User: The target is a capsid protein: MAEFITSSDVPKLVQNQFQQSATGTGYTVLPNGICLEWGSVSVSSGSQQVAVTLPKTLARVYNAVVCVQHPVNEGAYVAYVRAISTSTLTLYKYGSAANTLRWFVVGSVS

The starting antibody Fv, numbered sequentially along each chain, is: VH: QVQLQQPGSELVRPGASVKLSCKASGYTFTDYAMHWVKQRPGQGLEWIGNIDPIYGVTNYNEKFKRKATLTVDTSSNTAYMELSSLTSEDSAVYFCTVGDGRYWGQGTSVTVSS VL: DVVMTQTPLSLPVSLGDQASISCRSSQSLLLNGLDDMLHWYLQKPGQSPKLLIYKASNRASGVPDRFSGSGSGTDFTLKISRVEAEDLGVYFCSQHGHEYVTFGGGTKLEIK

Modelled complex:
């Protein structure tokens, strides 16, 4: 099969190396198989656990982080990663107010 | 199977106090704050407050701040609400609930009788 | 305080009808521009409330797809596409978008 590639084709060919869903909760897979995933979850009043399904199932999990989005400089609000698997991120929100948790995960698809 | 077990009824005298229990089973007690809700006969639902089971930090509806005291005992997986200085206005069903109302106790009917 | 207003207070229906219940909040329930922190419950006679819809539009596990929630900000609607006998009872909305939790006054769904 013969291919003809011009200089104007190169940006698209590079982009085609990346499998991704670039949305508010989404992921991107780098050509080397490293996967970056991100998102947010809103949690109701009262301390509680919340489970998040990863938008891209991983083969290996390397790390996860979470923080609380709280719009005022008052009160004690904590979020932490309680557990993570290849498909699920389990978070805990401490605090009486409703909050948004913003999370990020690094792993690989292979 | 998640269960929140509450006693069915309490008969109490005006001016006294009552301590209502809510015993949790079928989930990890420290995963969810316990909420308490009041329902008078023929009336709607009123949120009383919640308590964080890890640190014991409470958040009260201002209406109930001088009426209700929430505590937990993590060794027995039990949440408590004490109602003080009881009047006829306190006669109601009191529910405990977790998980944004996914699980509810059956409620305790408190009757304040002169 | 965030005041939740439900209408109607009573909604008589025939089985198989569509039903629509409104919940209005005195303040926006949209948390950080992301989710509306409004939940819907059904309380059948002699029972505890049961969660139907969370975050305005998400059905809880085991809730039939004839229940749907919609709306954002301050105005929310629960619809039942085809009322069945098991749907009768009192419907409440609640908000968790602020420091305190508040409930709507309830809407009684009953046979006309």
């Amino acid at each position: 099969m013969a291919e003809f590639i011009t200089s104007s084709d190169v940006p698209k060919l590079v982009q085609n190396q990346f499998q991704q869903s670039a949305t508010g909760t989404g992921y991107t897979v780098l050509p080397n198989g490293i996967c970056l995933e991100w998102g947010s979850v809103s949690v109701s009043s009262g301390s509680q656990q919340v489970a998040v399904t990863l938008p891209k199932t991983l083969a290996r999990v390397y790390n996860a982080v979470v923080c609380v989005q709280h719009p005022v400089n008052e009160g004690a609000y904590v979020a932490y990663v309680r557990a993570i698997s290849t498909s699920t991120l389990t978070l805990y929100k401490y605090g009486s107010a409703a909050n948004t948790l913003r999370w990020f995960v690094v792993g690989s698809v292979s | 199977q998640v269960q929140l077990q509450q006693p069915g009824s309490e008969l109490v005298r005006p001016g006294a106090s009552v301590k209502l229990s809510c015993k949790a089973s079928g989930y990890t007690f420290t995963d969810y704050a316990m909420h308490w809700v009041k329902q008078r006969p023929g009336q709607g639902l009123e949120w009383i407050g919640n308590i964080d089971p890890i640190y014991g930090v409470t958040n009260y509806n201002e209406k109930f701040k001088r009426k209700a005291t929430l505590t937990v005992d993590t060794s027995s997986n039990t949440a408590y609400m004490e109602l003080s200085s009881l009047t006829s206005e306190d006669s109601a069903v009191y529910f405990c609930t977790v998980g944004d109302g996914r699980y509810w106790g059956q409620g305790t009917s408190v009757t304040v009788s002169s | 305080d965030v005041v939740m207003t439900q209408t109607p207070l009573s909604l008589p229906v025939s089985l198989g009808d569509q039903a629509s219940i409104s919940c209005r909040s005195s303040q926006s329930l949209l948390l950080n521009g992301l989710d509306d922190m409004l939940h819907w419950y059904l309380q059948k006679p002699g029972q505890s409330p049961k969660l139907l819809i969370y975050k305005a539009s998400n059905r809880a596990s085991g809730v039939p797809d004839r229940f749907s929630g919609s709306g954002s900000g301050t105005d929310f609607t629960l619809k039942i596409s085809r009322v069945e006998a098991e749907d009768l009872g009192v419907y409440f909305c609640s908000q968790h978008g602020h420091e305190y939790v508040t409930f709507g006054g309830g809407t009684k769904l009953e046979i006309k």

Advisor: All structures and changes in binding here come from prediction, not measurement.

User: What happens with VH histidine 35 to threonine and VL leucine 31 to histidine?

Advisor: VH His35 grazes target Ser45 and Gly46, while VL Leu31 rests against target Ala98 and Asn99. The mutant is disfavored by the calculation. It has no reliable pose, leaving the cause unclear, and the starting design remains the parent sequence.

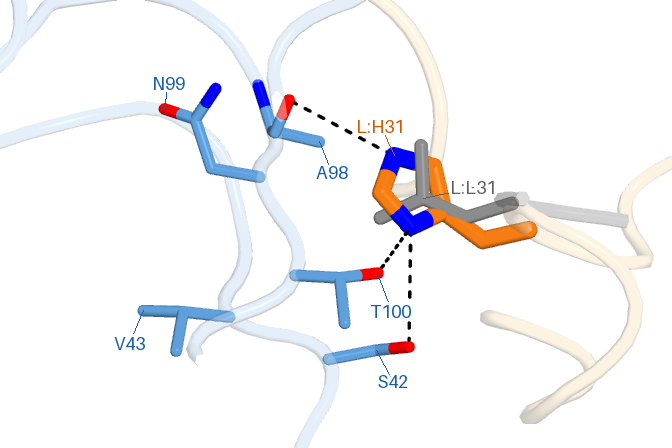
VL leucine 31 to histidine near target Ala98 and Asn99, with the old side chain gray, the new orange and the target blue. Here and below, any dashes link polar atoms that lie close in one sampled model; the text goes by what most predictions agree on, which may be fewer bonds.

User: And VH aspartate 52 to isoleucine with VL leucine 31 to methionine?

Advisor: VH Asp52 hydrogen-bonds to target Ser47 and Tyr92 and touches Tyr94; VL Leu31 meets target Ala98 and Asn99. This pair is far inferior by the score. Its placement is uncertain, but isoleucine cannot make aspartate's side-chain bonds, a plausible cost.

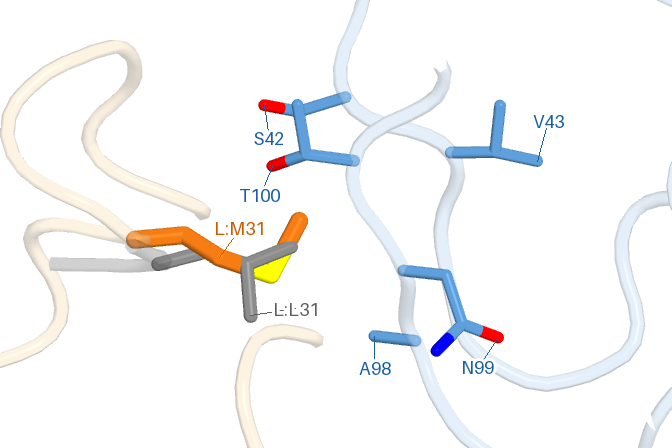
VL leucine 31 to methionine near target Ala98 and Asn99.

User: What about VH tyrosine 32 to phenylalanine and VL aspartate 35 to glutamine?

Advisor: VH Tyr32 leans on target Gln48, and VL Asp35 hydrogen-bonds to target Ser42. The calculation disfavors the mutant. Phenylalanine keeps its contact, but glutamine bonds to the Ser42 backbone and VL Lys55 stops packing there. The longer side chain may crowd that spot.

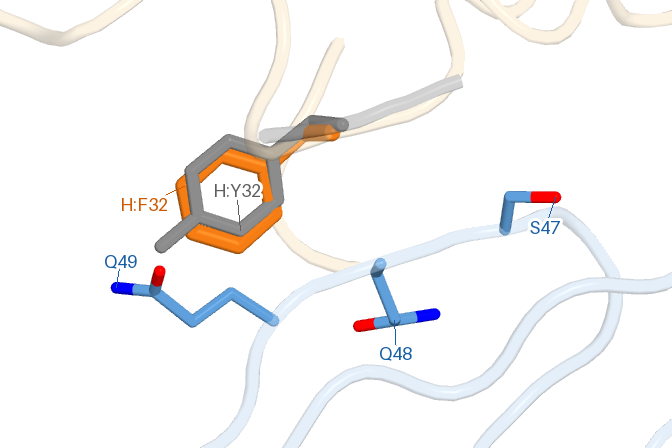
VH tyrosine 32 to phenylalanine beside target Gln48.

User: How about VH asparagine 59 to arginine with VL asparagine 32 to glycine?

Advisor: VH Asn59 touches target Ser96. VL Asn32 lies against target Gln69 and Thr100, hydrogen-bonding to the latter. The mutant is strongly disfavored, with no dependable pose. Glycine removes the bonding amide, though arginine could also contribute.

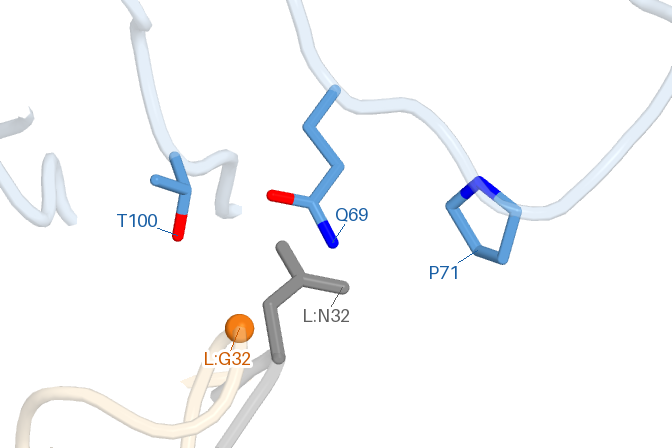
VL asparagine 32 to glycine near target Gln69 and Thr100.

User: Suppose VH tyrosine 32 to serine accompanies VL leucine 31 to histidine?

Advisor: The originals contact target Gln48 and the Ala98–Asn99 pair, respectively. By the score, the result is inferior. No clear pose emerges, though serine would offer Gln48 much less surface than a ring does.

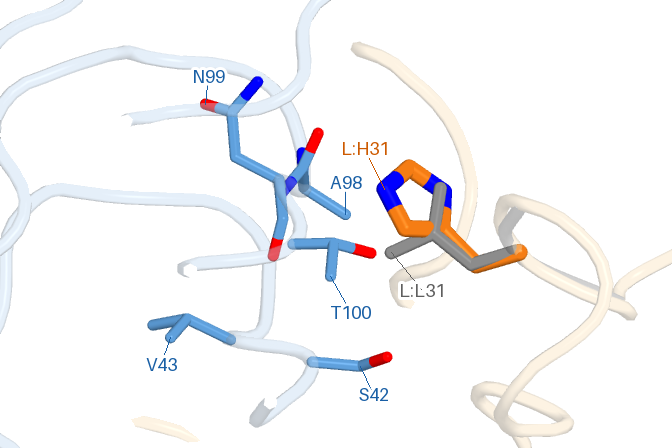
VL leucine 31 to histidine beside target Ala98, Asn99 and Thr100.

User: What do VH aspartate 31 to asparagine and VH isoleucine 54 to leucine do?

Advisor: VH Asp31 pairs backbones with target Gln49 and forms a salt bridge with target Arg82. VH Ile54 sits against target Tyr92. The calculation favors this mutant, which becomes the parent sequence. Asparagine keeps the backbone pairing and hydrogen-bonds to both Gln49 and Arg82, while leucine retains Tyr92. VH Tyr32 also reaches target Gln49. An amide both donates and accepts hydrogen bonds, which may outweigh the lost charge, but neither swap is isolated.

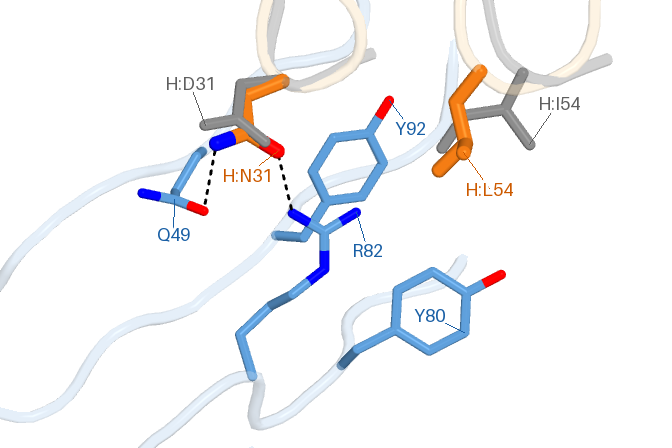
VH aspartate 31 to asparagine and VH isoleucine 54 to leucine, with target Gln49, Arg82 and Tyr92.

User: And VL histidine 96 to phenylalanine with VL glycine 97 to lysine?

Advisor: VL His96 touches target Ser44 and pairs backbones with Ser45; VL Gly97 only brushes target Ala98. The mutant is superior by the score, so both swaps join the parent sequence. Phenylalanine lies against both serines. The backbones of VL residues 96 to 98 all bond to target Ser45, and VL Lys97 pairs backbones with target Ala98. VH Asn59 and Asp100 lose contacts with target Ser96 and Ser44. Since lysine bonds through its backbone, a better-seated loop seems a likelier explanation than charge.

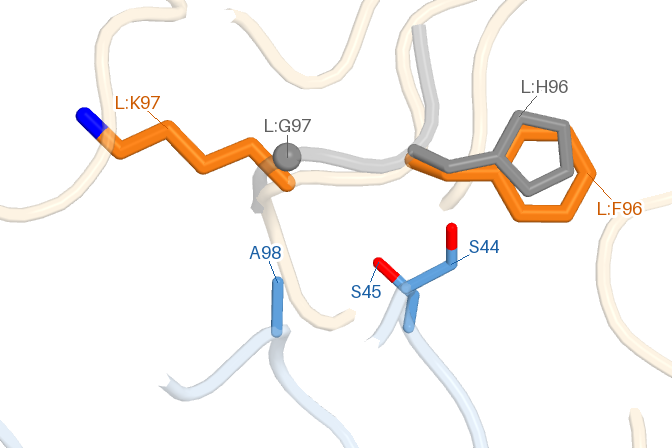
VL histidine 96 to phenylalanine and VL glycine 97 to lysine, with target Ser44, Ser45 and Ala98.

User: What of VL methionine 37 to phenylalanine plus VL phenylalanine 96 to tyrosine?

Advisor: VL Met37 spans target Ser42, Val43, Ser44 and Ala98, while VL Phe96 covers target Ser44 and Ser45. The combination is disfavored, and the parent sequence stands. The ring at 37 keeps methionine's partners, but tyrosine leaves Ser44. VL His39 loses its bond to that serine, although VH Asp100 gains one, and VH Asp52 releases target Ser47. Added bulk may shift the fit.

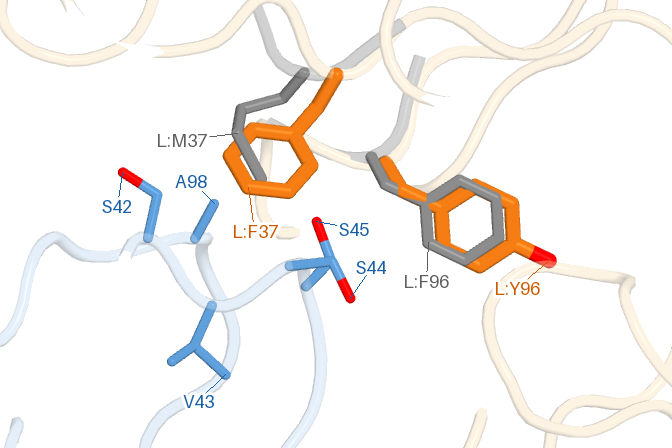
VL methionine 37 to phenylalanine and VL phenylalanine 96 to tyrosine around target Ser42 to Ser45.

User: How do VH tyrosine 55 to leucine and VL leucine 31 to tyrosine fare?

Advisor: In the parent sequence, VH Tyr55 lies against target Tyr80 and Tyr94, hydrogen-bonding to Tyr80. VL Leu31 still meets target Ala98 and Asn99. The score rates the mutant inferior. VL Tyr31 adds bonds to target Gln69, His70, Ala98 and Asn99, but VH Leu55 keeps only Tyr94, and VH Asp52 loses its bonds to target Ser47 and Tyr92. The VH losses may outweigh the VL gains.

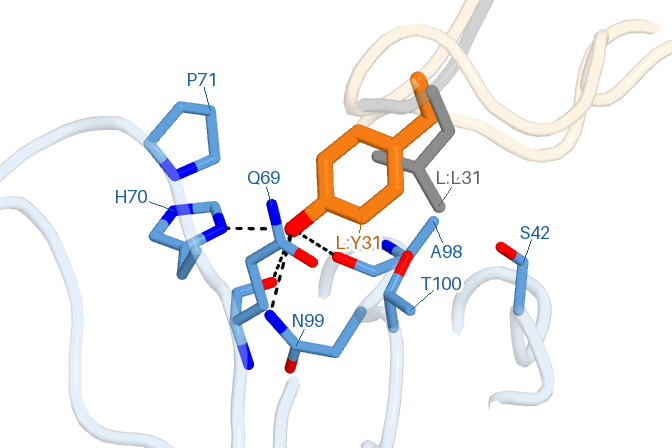
VL leucine 31 to tyrosine among target Gln69, His70, Ala98 and Asn99.

User: What about VH alanine 33 to tyrosine with VL asparagine 32 to arginine?

Advisor: VH Ala33 nestles against target Gly46 and pairs backbones with Ser47. VL Asn32 bonds to target Thr100 and the Gln69 backbone. The calculation strongly disfavors this mutant and finds no trustworthy pose. Both replacements are much larger and may not fit such close quarters.

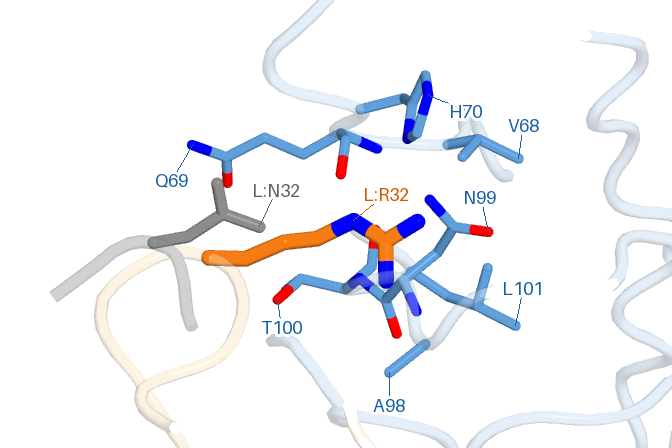
VL asparagine 32 to arginine, overlaid on the parent sequence's pose near target Gln69 and Thr100.

User: And VH asparagine 31 to histidine with VL valine 101 to aspartate?

Advisor: VH Asn31 bonds to target Gln49 and Arg82; VL Val101 skims target Ser45. This mutant comes out far inferior by the score. Histidine keeps Gln49 but loses Arg82, and aspartate bonds to Ser45. VH Leu54 leaves target Tyr92, and VL Met37 leaves target Val43 and Ala98. The new bond probably cannot repay these losses and the cost of stripping water from a charge.

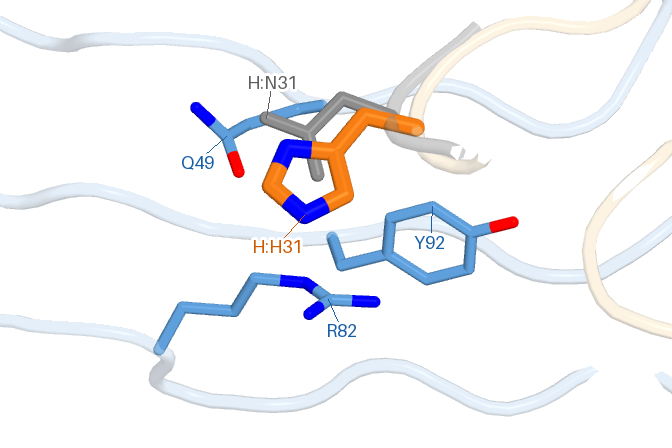
VH asparagine 31 to histidine near target Gln49 and Arg82.

User: What if VH alanine 33 to tyrosine comes with VH aspartate 52 to tryptophan?

Advisor: Both originals bond to target Ser47, with VH Ala33 also touching target Gly46 and VH Asp52 bonding to target Tyr92. The pair is heavily disfavored. The pose is unresolved, but two large rings would plausibly crowd this loop while removing the carboxylate's bonds.

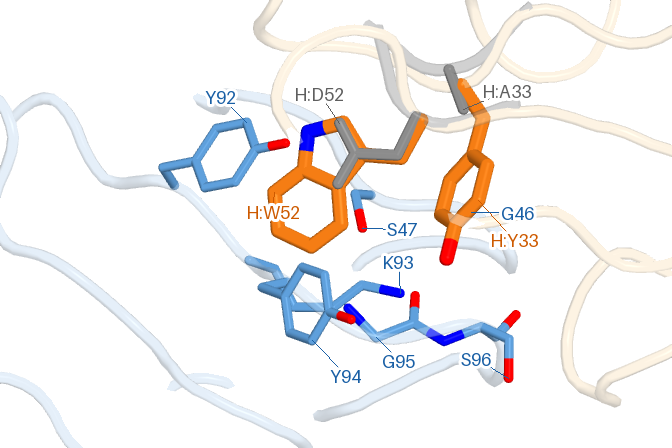
VH alanine 33 to tyrosine and VH aspartate 52 to tryptophan, overlaid on the parent sequence's pose near target Gly46, Ser47 and Tyr92.

User: How about VH histidine 35 to threonine and VL asparagine 32 to glutamine?

Advisor: VH His35 has only glancing contact with target Ser45, while VL Asn32 holds target Gln69 and Thr100. By the score, the mutant is far inferior. Threonine makes no lasting contact, and glutamine keeps both partners, although VL Met37 loses target Val43 and Ala98. These contacts hardly explain so large a drop.

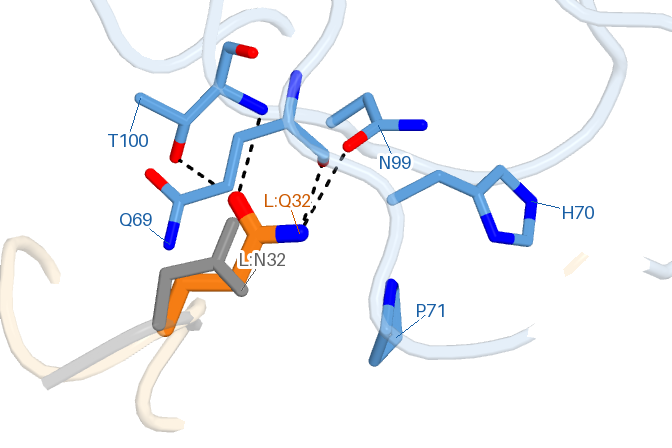
VL asparagine 32 to glutamine beside target Gln69 and Thr100.

User: What happens with VH arginine 102 to aspartate and VL methionine 37 to leucine?

Advisor: VH Arg102 has no consistent target contact, whereas VL Met37 reaches target Ser42 through Ser44 and Ala98. The calculation disfavors the swaps. VH Asp102 likewise stays clear, leucine retains only Ser44, and VL Asn32 loses its bond to target Gln69. Leucine may lack methionine's reach, though the charge reversal could matter indirectly.

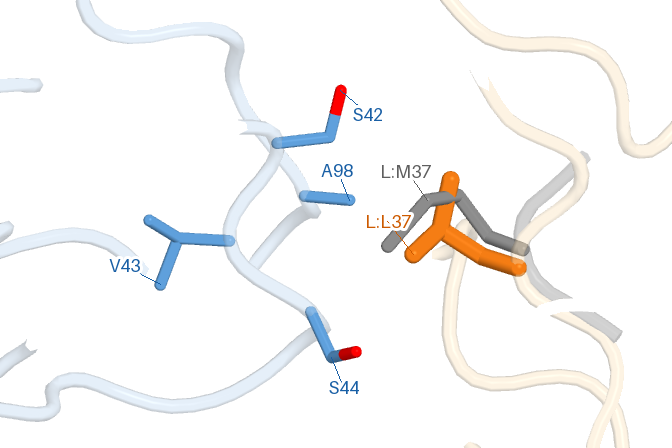
VL methionine 37 to leucine near target Ser42, Val43, Ser44 and Ala98.

User: And VH aspartate 100 to tyrosine with VL valine 101 to tyrosine?

Advisor: VH Asp100 lightly touches target Ser44 and Gln48, and VL Val101 grazes target Ser45. The mutant is strongly disfavored and has no credible pose. Sparse contact need not mean there is room for a ring.

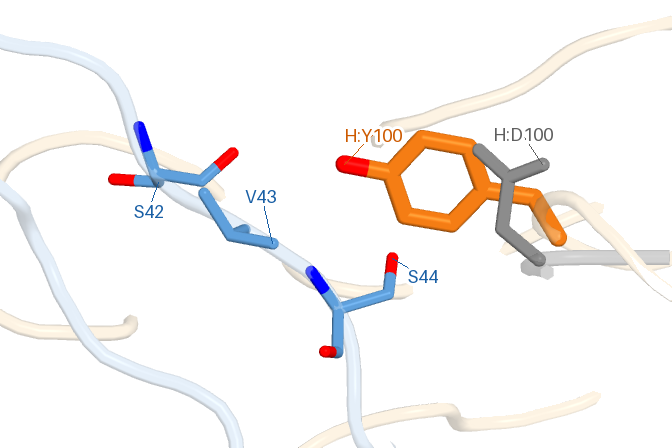
VH aspartate 100 to tyrosine, overlaid on the parent sequence's pose near target Ser42, Val43 and Ser44.

User: Which design is best overall?

Advisor: The parent sequence carrying VH Asn31, VH Leu54, VL Phe96 and VL Lys97 is far superior to the start by the score, with a moderately confident predicted interface: VH: QVQLQQPGSELVRPGASVKLSCKASGYTFTNYAMHWVKQRPGQGLEWIGNIDPLYGVTNYNEKFKRKATLTVDTSSNTAYMELSSLTSEDSAVYFCTVGDGRYWGQGTSVTVSS VL: DVVMTQTPLSLPVSLGDQASISCRSSQSLLLNGLDDMLHWYLQKPGQSPKLLIYKASNRASGVPDRFSGSGSGTDFTLKISRVEAEDLGVYFCSQFKHEYVTFGGGTKLEIK

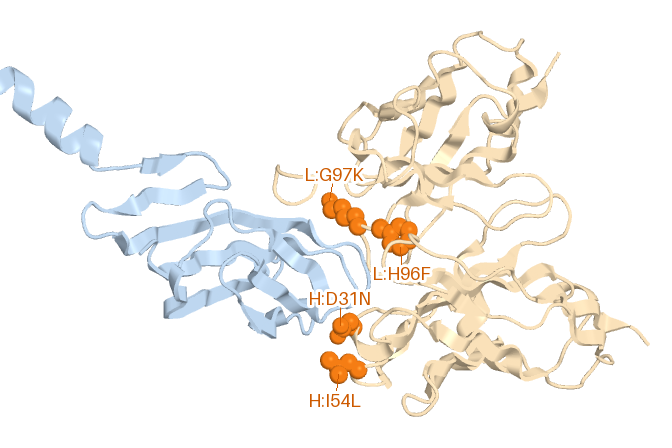
The final complex, with the target pale blue, the binder pale orange and the changed side chains as orange spheres.

User: What does this target want from a binder?

Advisor: The predictions favor a close, hydrogen-bonded fit along target Ser42 to Gln49, although paired swaps make each position's preference an inference.

In VH, they favor an amide at 31 for target Gln49 and Arg82, a small alanine at 33 against Gly46, and aspartate at 52 for Ser47 and Tyr92. Leucine at 54 and tyrosine at 55 cover the target's Tyr92, Tyr80 and Tyr94.

In VL, they favor Phe96 and Lys97, whose backbones grip target Ser45, and a flexible methionine at 37 spanning Ser42 to Ser44 and Ala98. Leu31 suits target Ala98 and Asn99, while the short, polar Asn32 and Asp35 suit Thr100 and Ser42, respectively.

The predictions argue against large rings at VH 33, 52 and 100 or VL 101, and against either removing or lengthening the VL Asn32 side chain. Extra contacts in one place are not expected to help when the established ones loosen elsewhere.